A nanobody against a Hymenobacter DUF2490 domain-containing protein

Target: MQKSTPFLWRGTMLLASLMLRMLHPASAQQTPRPAMRSNVSNAWLIFLSDTRLSKRWGIHAEAQVLRSRSSALGCQNVFRAGANYYVVDNLLLTGGYAYSQSALDGGLPGAPEHRLYQQVQLCDTKSRVQLQHRYRLEERWVQVQPGQQFIYLNRMRYQLRLTLPLIGKKLTEGVPFLVGSNEVFLGFGRNENKRLLQQNRAYLGLGYQITKAAAVEIGYLNQLVLPRQESRFEVNENVQFSLCFNPDLRPTASPATH

Starting nanobody: QVQLVESGGGLVQAGDSLRLSCAASGLTLRRFVLGWFRQAPGREREFVASIRLNGRTTYGTDSVKGRFAISRDNAKNTMYLQMNSLKPEDTAVYYCAAAVPLPDDYYYVYWGQGTQVTVSS

Modelled complex:
Amino acid sequence: MQKSTPFLWRGTMLLASLMLRMLHPASAQQTPRPAMRSNVSNAWLIFLSDTRLSKRWGIHAEAQVLRSRSSALGCQNVFRAGANYYVVDNLLLTGGYAYSQSALDGGLPGAPEHRLYQQVQLCDTKSRVQLQHRYRLEERWVQVQPGQQFIYLNRMRYQLRLTLPLIGKKLTEGVPFLVGSNEVFLGFGRNENKRLLQQNRAYLGLGYQITKAAAVEIGYLNQLVLPRQESRFEVNENVQFSLCFNPDLRPTASPATH
Amino acid sequence: QVQLVESGGGLVQAGDSLRLSCAASGLTLRRFVLGWFRQAPGREREFVASIRLNGRTTYGTDSVKGRFAISRDNAKNTMYLQMNSLKPEDTAVYYCAAAVPLPDDYYYVYWGQGTQVTVSS
């Protein structure tokens, strides 16, 4: 008889080690000589929401506005919606759809992208630190030019997120917090000269719990991009602003007690 | 329907210069990341150079970076590879390519047929 998922925790610990290495001063040891590096500041605006509707079901929503002065994409908007299924207290499954629209440098319309995604989230708390592990599989359809066929791409994503309240032991209303995360993007499918690792995102930020359901963050995001068919990589530095909104709308028990 | 056609290849002597051109039809090169690749007999295709929409360039090796220059002329819907101080090891079929600039990747979708460059010692 197998107990629950020690394999997921072992795989998570391996990826956490990689995340710490990428946040370590050794991330400055990445070799910029063979790489294209962006020194232009970019802004990312992020909205994340998990709205719980019942014991088992909820809604996942994201909106992302990515501003860049130095990449091939001047602006990208990503919208995501899905159904959450709460399996047990610390395990959440999600499935849904995402749409991305972009503008290229010079204001030209970029390729629209449609995604289906499947996601597993694991949460744990050790001492004062909240851990969140997120595995996301994406099936991506990108239209190369208006009226042309779509390119189909597959991507696996893993994110480890750590949150530490700066006052007390819990993230209650009015509590500032420190947050760090690392996300790896693994691409697969039909591509020449591709690498498994397509992107890494390392984030460090400060947050504030405005209400029980709402928090805001500001932080620094280091984005490593490895183009599939080139022998070089890009490093982008970003300021990220986030709004997190996670209301609990479950019906309550009858107020009558007698 | 979509074509990339290379020109400017040929036989030259070591130390000479050559300029490769790539003309596009059926697509607007301005919308793409543009690249040059090469393949020598019996070897895998290798990345030579690319140029982004904003004009930033990347080169495959330090040897190429000092001798080759990629450029684009969006008005003529054409890209170029200026190759200086050519060496016999630069002998290869050279391919131009155009990549869709994805939000977090570049994917070369369109490829030319190739033009032979031969450098004799």

The site spans target strands and loops, including basic R140 and R201, nonpolar V142, V144 and I151, and a loop bearing R228 and E230. The nanobody engages it with all three CDRs and some framework. Numbering is sequential along each chain, not by antibody convention. All structures and binding outcomes here are computed, and none is measured.

The first variant, D104T+D105Y, gives a predicted loss. In CDR3, D104 forms salt bridges with target R140 and R155, and D105 with target R228. Threonine and tyrosine only graze the target, suggesting that this basic patch needs negative charge. The starting sequence remains the working design.

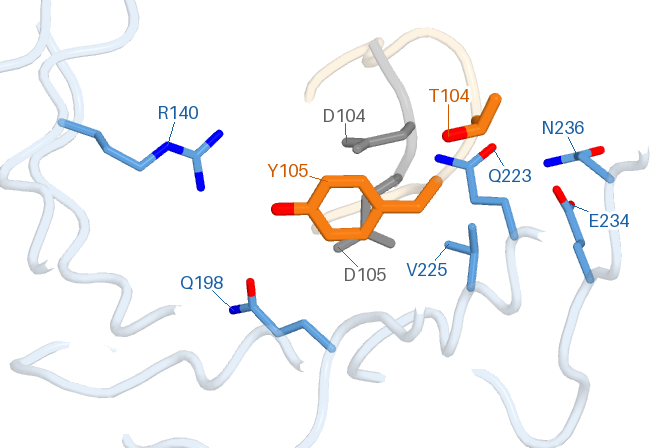
D104T+D105Y near target R140, Q223 and V225, with the old binder laid onto the new pose, old side chains gray, new ones orange and target residues blue. Throughout, dashed lines are the polar contacts of just the one model drawn; the text follows the consensus of the predictions, so the two can differ.

R56K+Y59F, in CDR2, leaves predicted affinity about level and is not kept. Lysine gives up arginine's contact with target M36 and its hydrogen bond to the target's S70 backbone, apparently at little cost. Position 59 bonds to target R232 through its backbone, which phenylalanine does equally.

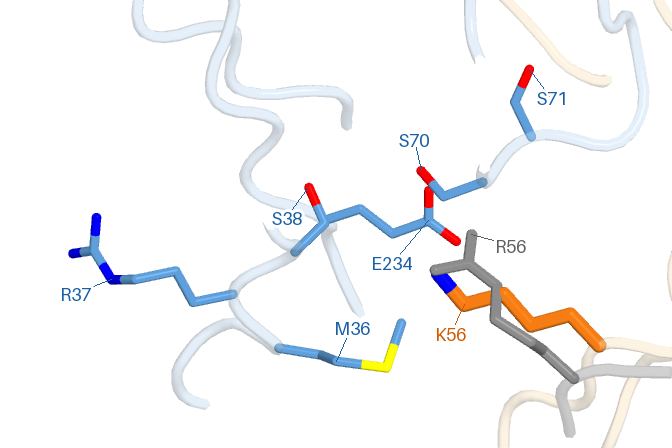
R56K beside target M36 and S70.

D104M+Y108S+V109I is far inferior by the score and is dropped. It removes the salt bridges of D104 and the Y108 ring that lies against target Q229 and E230, whereas V109 had little contact. The variant cannot be placed reliably, so its own contacts offer no explanation.

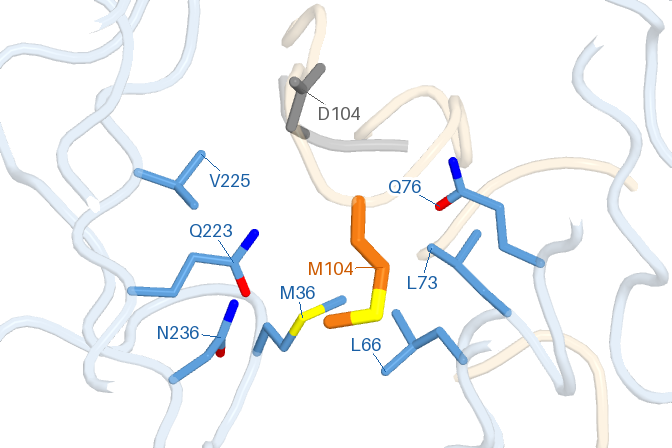
D104M with target L73, Q76 and Q223.

With T58W+D104E, predicted binding is essentially unchanged, and the working design stands. In CDR2, tryptophan keeps the contact with target R232 and adds target M36. Glutamate pairs with target R201 instead of R140 and R155, so an acid at 104 seems able to use different arginines.

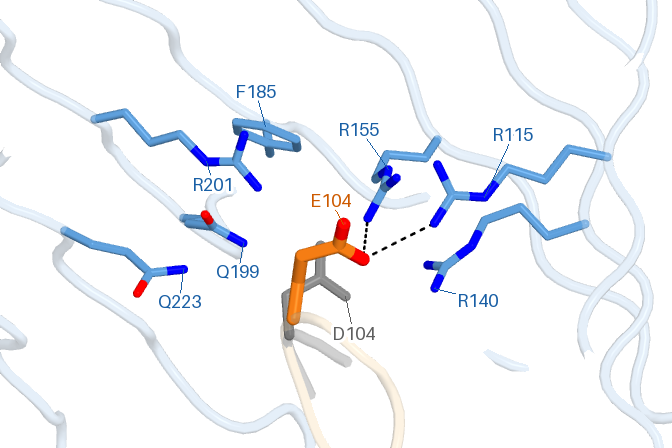
D104E among target R140, R155, Q199 and R201.

R30P+P103A+Y106R brings a predicted gain and becomes the working design. CDR3's Y106 lay against target P227 and hydrogen-bonded to target E234; arginine makes salt bridges with both E230 and E234. That charge match is a plausible cause, since P30 in CDR1 and A103 in CDR3 touch the target more lightly than their predecessors, but no edit is isolated.

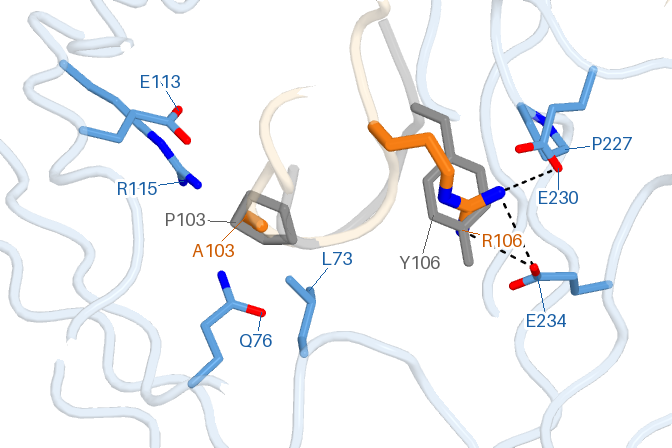
Y106R and P103A with target Q76, E230 and E234.

Predicted affinity rises with S50R+R52N+L53P+V100I, which is carried forward. In CDR2, R50 turns serine's hydrogen bond to target E230 into a salt bridge, while N52 and P53 surrender contacts with target E234, L104 and D105. In CDR3, the larger isoleucine reaches target V142 as well as V144. Either the new charge pair or the added nonpolar contact could be responsible.

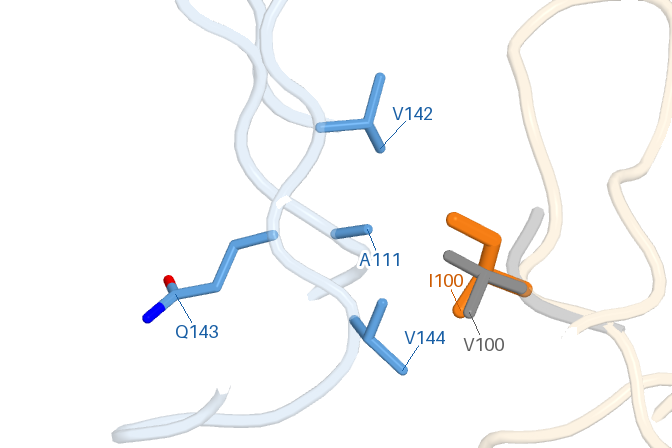
V100I beside target V142 and V144.

D105Y+R106L is predicted to diminish binding and is set aside. Tyrosine still touches target R228 but loses the salt bridge and the bond to its backbone. Leucine leaves target E230 for A72. Both positions probably benefit from carrying a charge opposite to their partner's.

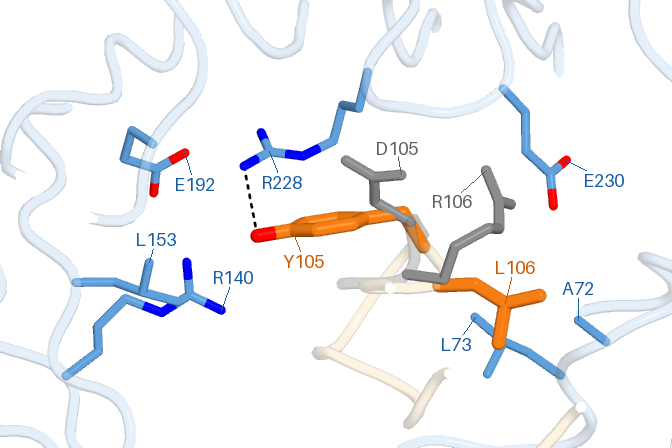
D105Y+R106L near target A72, R228 and E230.

For P30R+R50S+R106Y+Y107L, the result is a large predicted loss, and the working design stays. R30 regains target L108, but the salt bridges from 50 and 106 to target E230 disappear. CDR3's Y107 spanned target I151, L153 and R228 and hydrogen-bonded to the N191 backbone; leucine, shorter and without a hydroxyl, retains only R228.

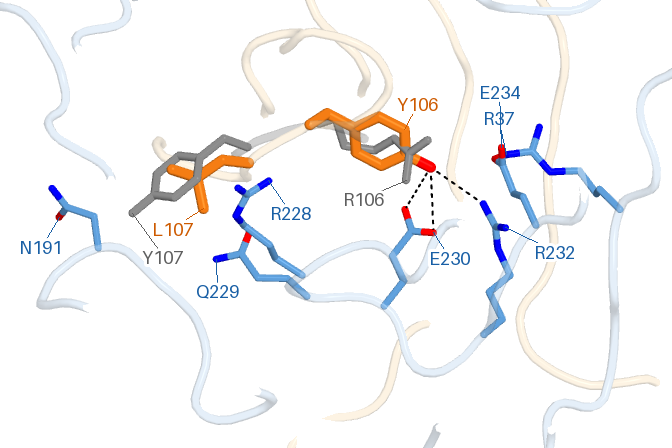
Y107L and R106Y near target N191, R228 and E230.

D104S+Y107E+Y108R makes predicted affinity fall sharply and is discarded. D104, by now paired with target R201, loses its charge, and both CDR3 tyrosines give way to charged side chains. With no dependable model of the complex, the cause is uncertain, though glutamate seems ill suited to the nonpolar surface Y107 covered.

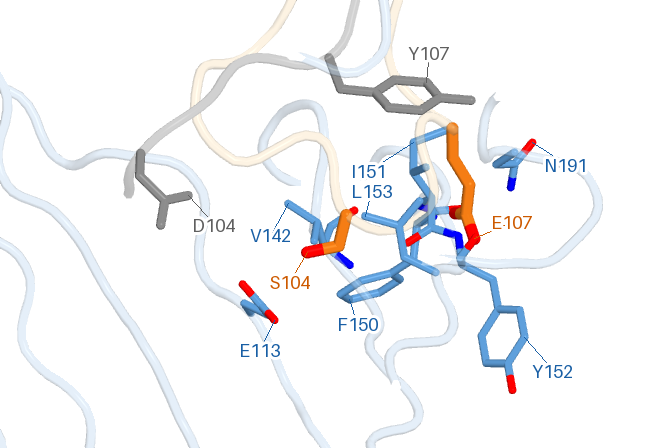
Y107E and D104S near target E113, I151 and L153, with the variant laid onto the earlier design's pose.

R50S+N52R+R106Y, which restores three starting residues, is inferior by the score and is not adopted. R52 finds a salt bridge with target D105, but S50 offers target E230 only a hydrogen bond, and Y106 moves to target S71 and A72. Both variants containing R50S+R106Y lose ground, suggesting that E230 favors an arginine nearby.

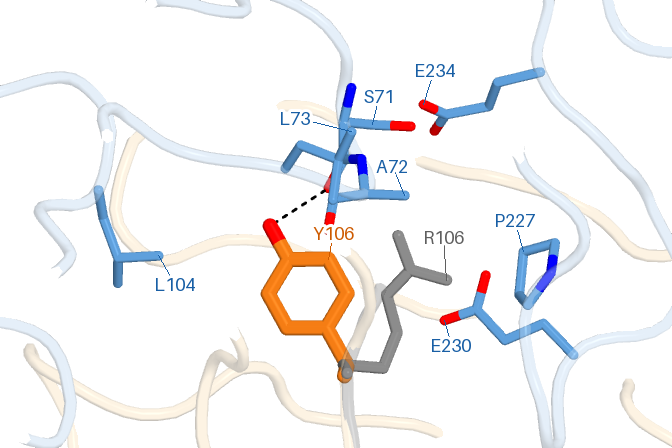
R106Y with target S71, A72 and E230.

F32I+V33A, in CDR1, is predicted to boost binding and becomes the working design. F32 rested on target Q145 and V33 had no lasting contact; their replacements merely brush target L104. Nearby, however, binder P30 and R31 settle against target L108, and P30 forms a backbone-to-backbone hydrogen bond with it. Smaller side chains may let CDR1 sit closer to this loop.

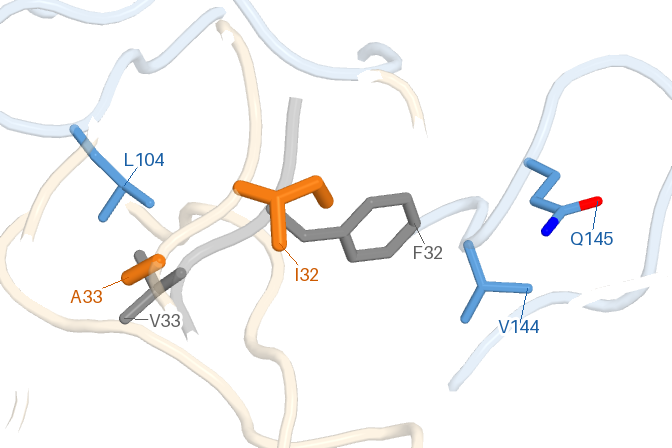
F32I+V33A with target L104, V144 and Q145.

A33L+N52R+D105N+Y110L produces a steep predicted loss and is rejected. Leucine at 33 presses on target L104, the pose shifts, and binder P30 loses target L108. Neutral N105 leaves target R228 for Q198 and V225. R52 hardly touches target D105, which N52 lay against, and CDR3's L110 trades a hydrogen bond to target Q145 for contact with V144.

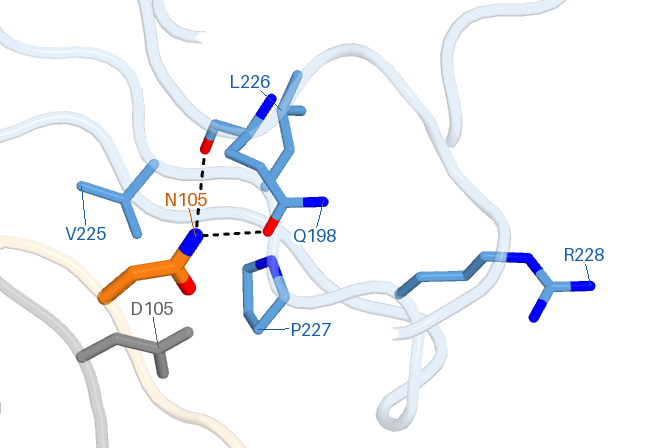
D105N near target Q198, V225 and R228.

With R56D+I100L+D104Q, predicted affinity drops a long way, so the working design holds. R56 now pairs with target D105, which an aspartate would be expected to repel. Q104 keeps a hydrogen bond to target Q223 but loses Q76, Q199 and the R201 salt bridge. L100 moves from target V144 to V142 and I151, and the binder shifts, again parting P30 from target L108.

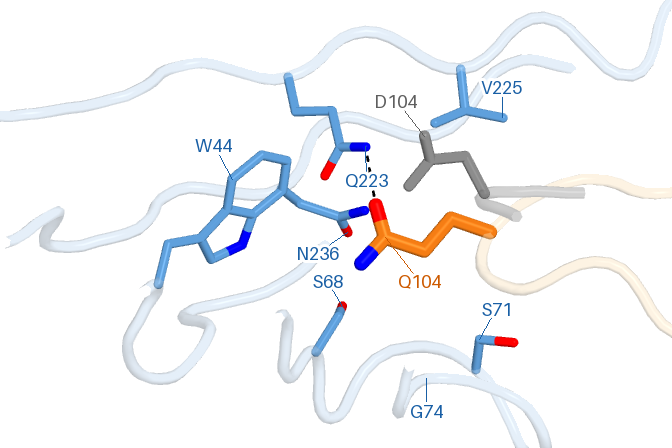
D104Q near target W44, Q223 and V225.

G26D+A33V+R56E+D104V is inferior by the score and is not kept. CDR1's D26 finds no partner, and E56 forfeits the salt bridge to target D105. V104 exchanges a polar network for nonpolar contact with target L73 and V225. V33 leans on target L104 while P30 loses target L108, consistent with bulk at 33 holding CDR1 away.

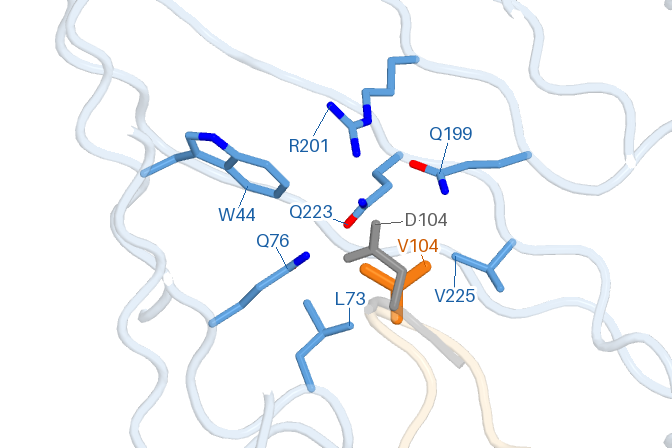
D104V among target L73, Q76, R201 and V225.

I32L+L102R+D105E gives a predicted loss and is left behind. In CDR3, R102 abandons nonpolar target V142 and L153 for a salt bridge with E113, and E105 pairs with target R140 rather than R228. L32 meets target V144 and Q145, and in the shifted pose P30 loses target L108. New salt bridges apparently do not make up for the displaced contacts.

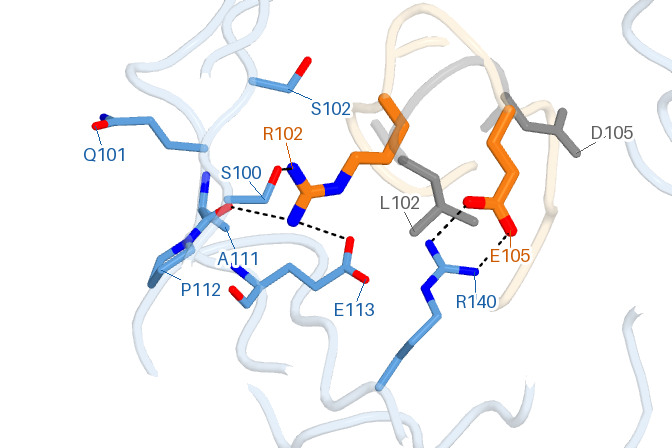
L102R+D105E near target S100, E113 and R140.

The best design carries R30P+F32I+V33A+S50R+R52N+L53P+V100I+P103A+Y106R. It is far superior to the start by the score, and its interface is modelled with confidence.

Final nanobody: QVQLVESGGGLVQAGDSLRLSCAASGLTLPRIALGWFRQAPGREREFVARINPNGRTTYGTDSVKGRFAISRDNAKNTMYLQMNSLKPEDTAVYYCAAAIPLADDRYYVYWGQGTQVTVSS

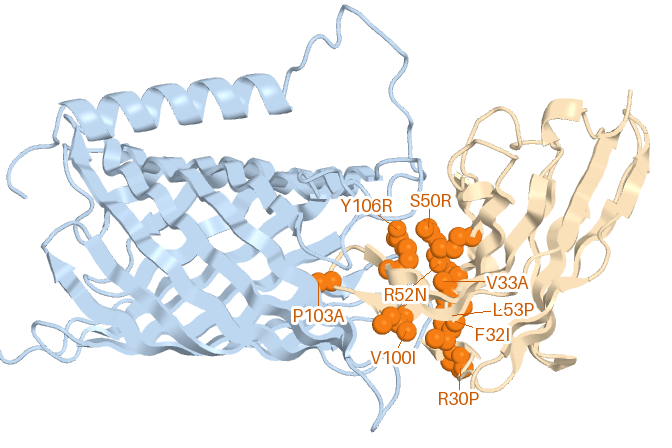
The final complex, with the target pale blue, the binder pale orange and side chains that differ from the start as orange spheres.

The predictions favor a binder that matches this site's mixed charges, although edits always came in groups and single-position preferences are inferences. Binder 104 needs an acid facing target R201 and the nearby glutamines, and 105 suits aspartate against target R228. Arginines at 50 and 106 complement target E230, with 106 also reaching E234, while R56 pairs with target D105.

Around these charges, the predictions favor nonpolar I100 and L102 against target V144, V142 and L153, and tyrosines at 107 and 108 along the target's R228 to E230 loop. The compact I32 and A33 pair appears to let P30 and R31 meet target L108. The changes to avoid are neutralizing 104 or 105, placing an acid at 56, removing the arginines facing E230, replacing the tyrosines at 107 and 108, and enlarging 33.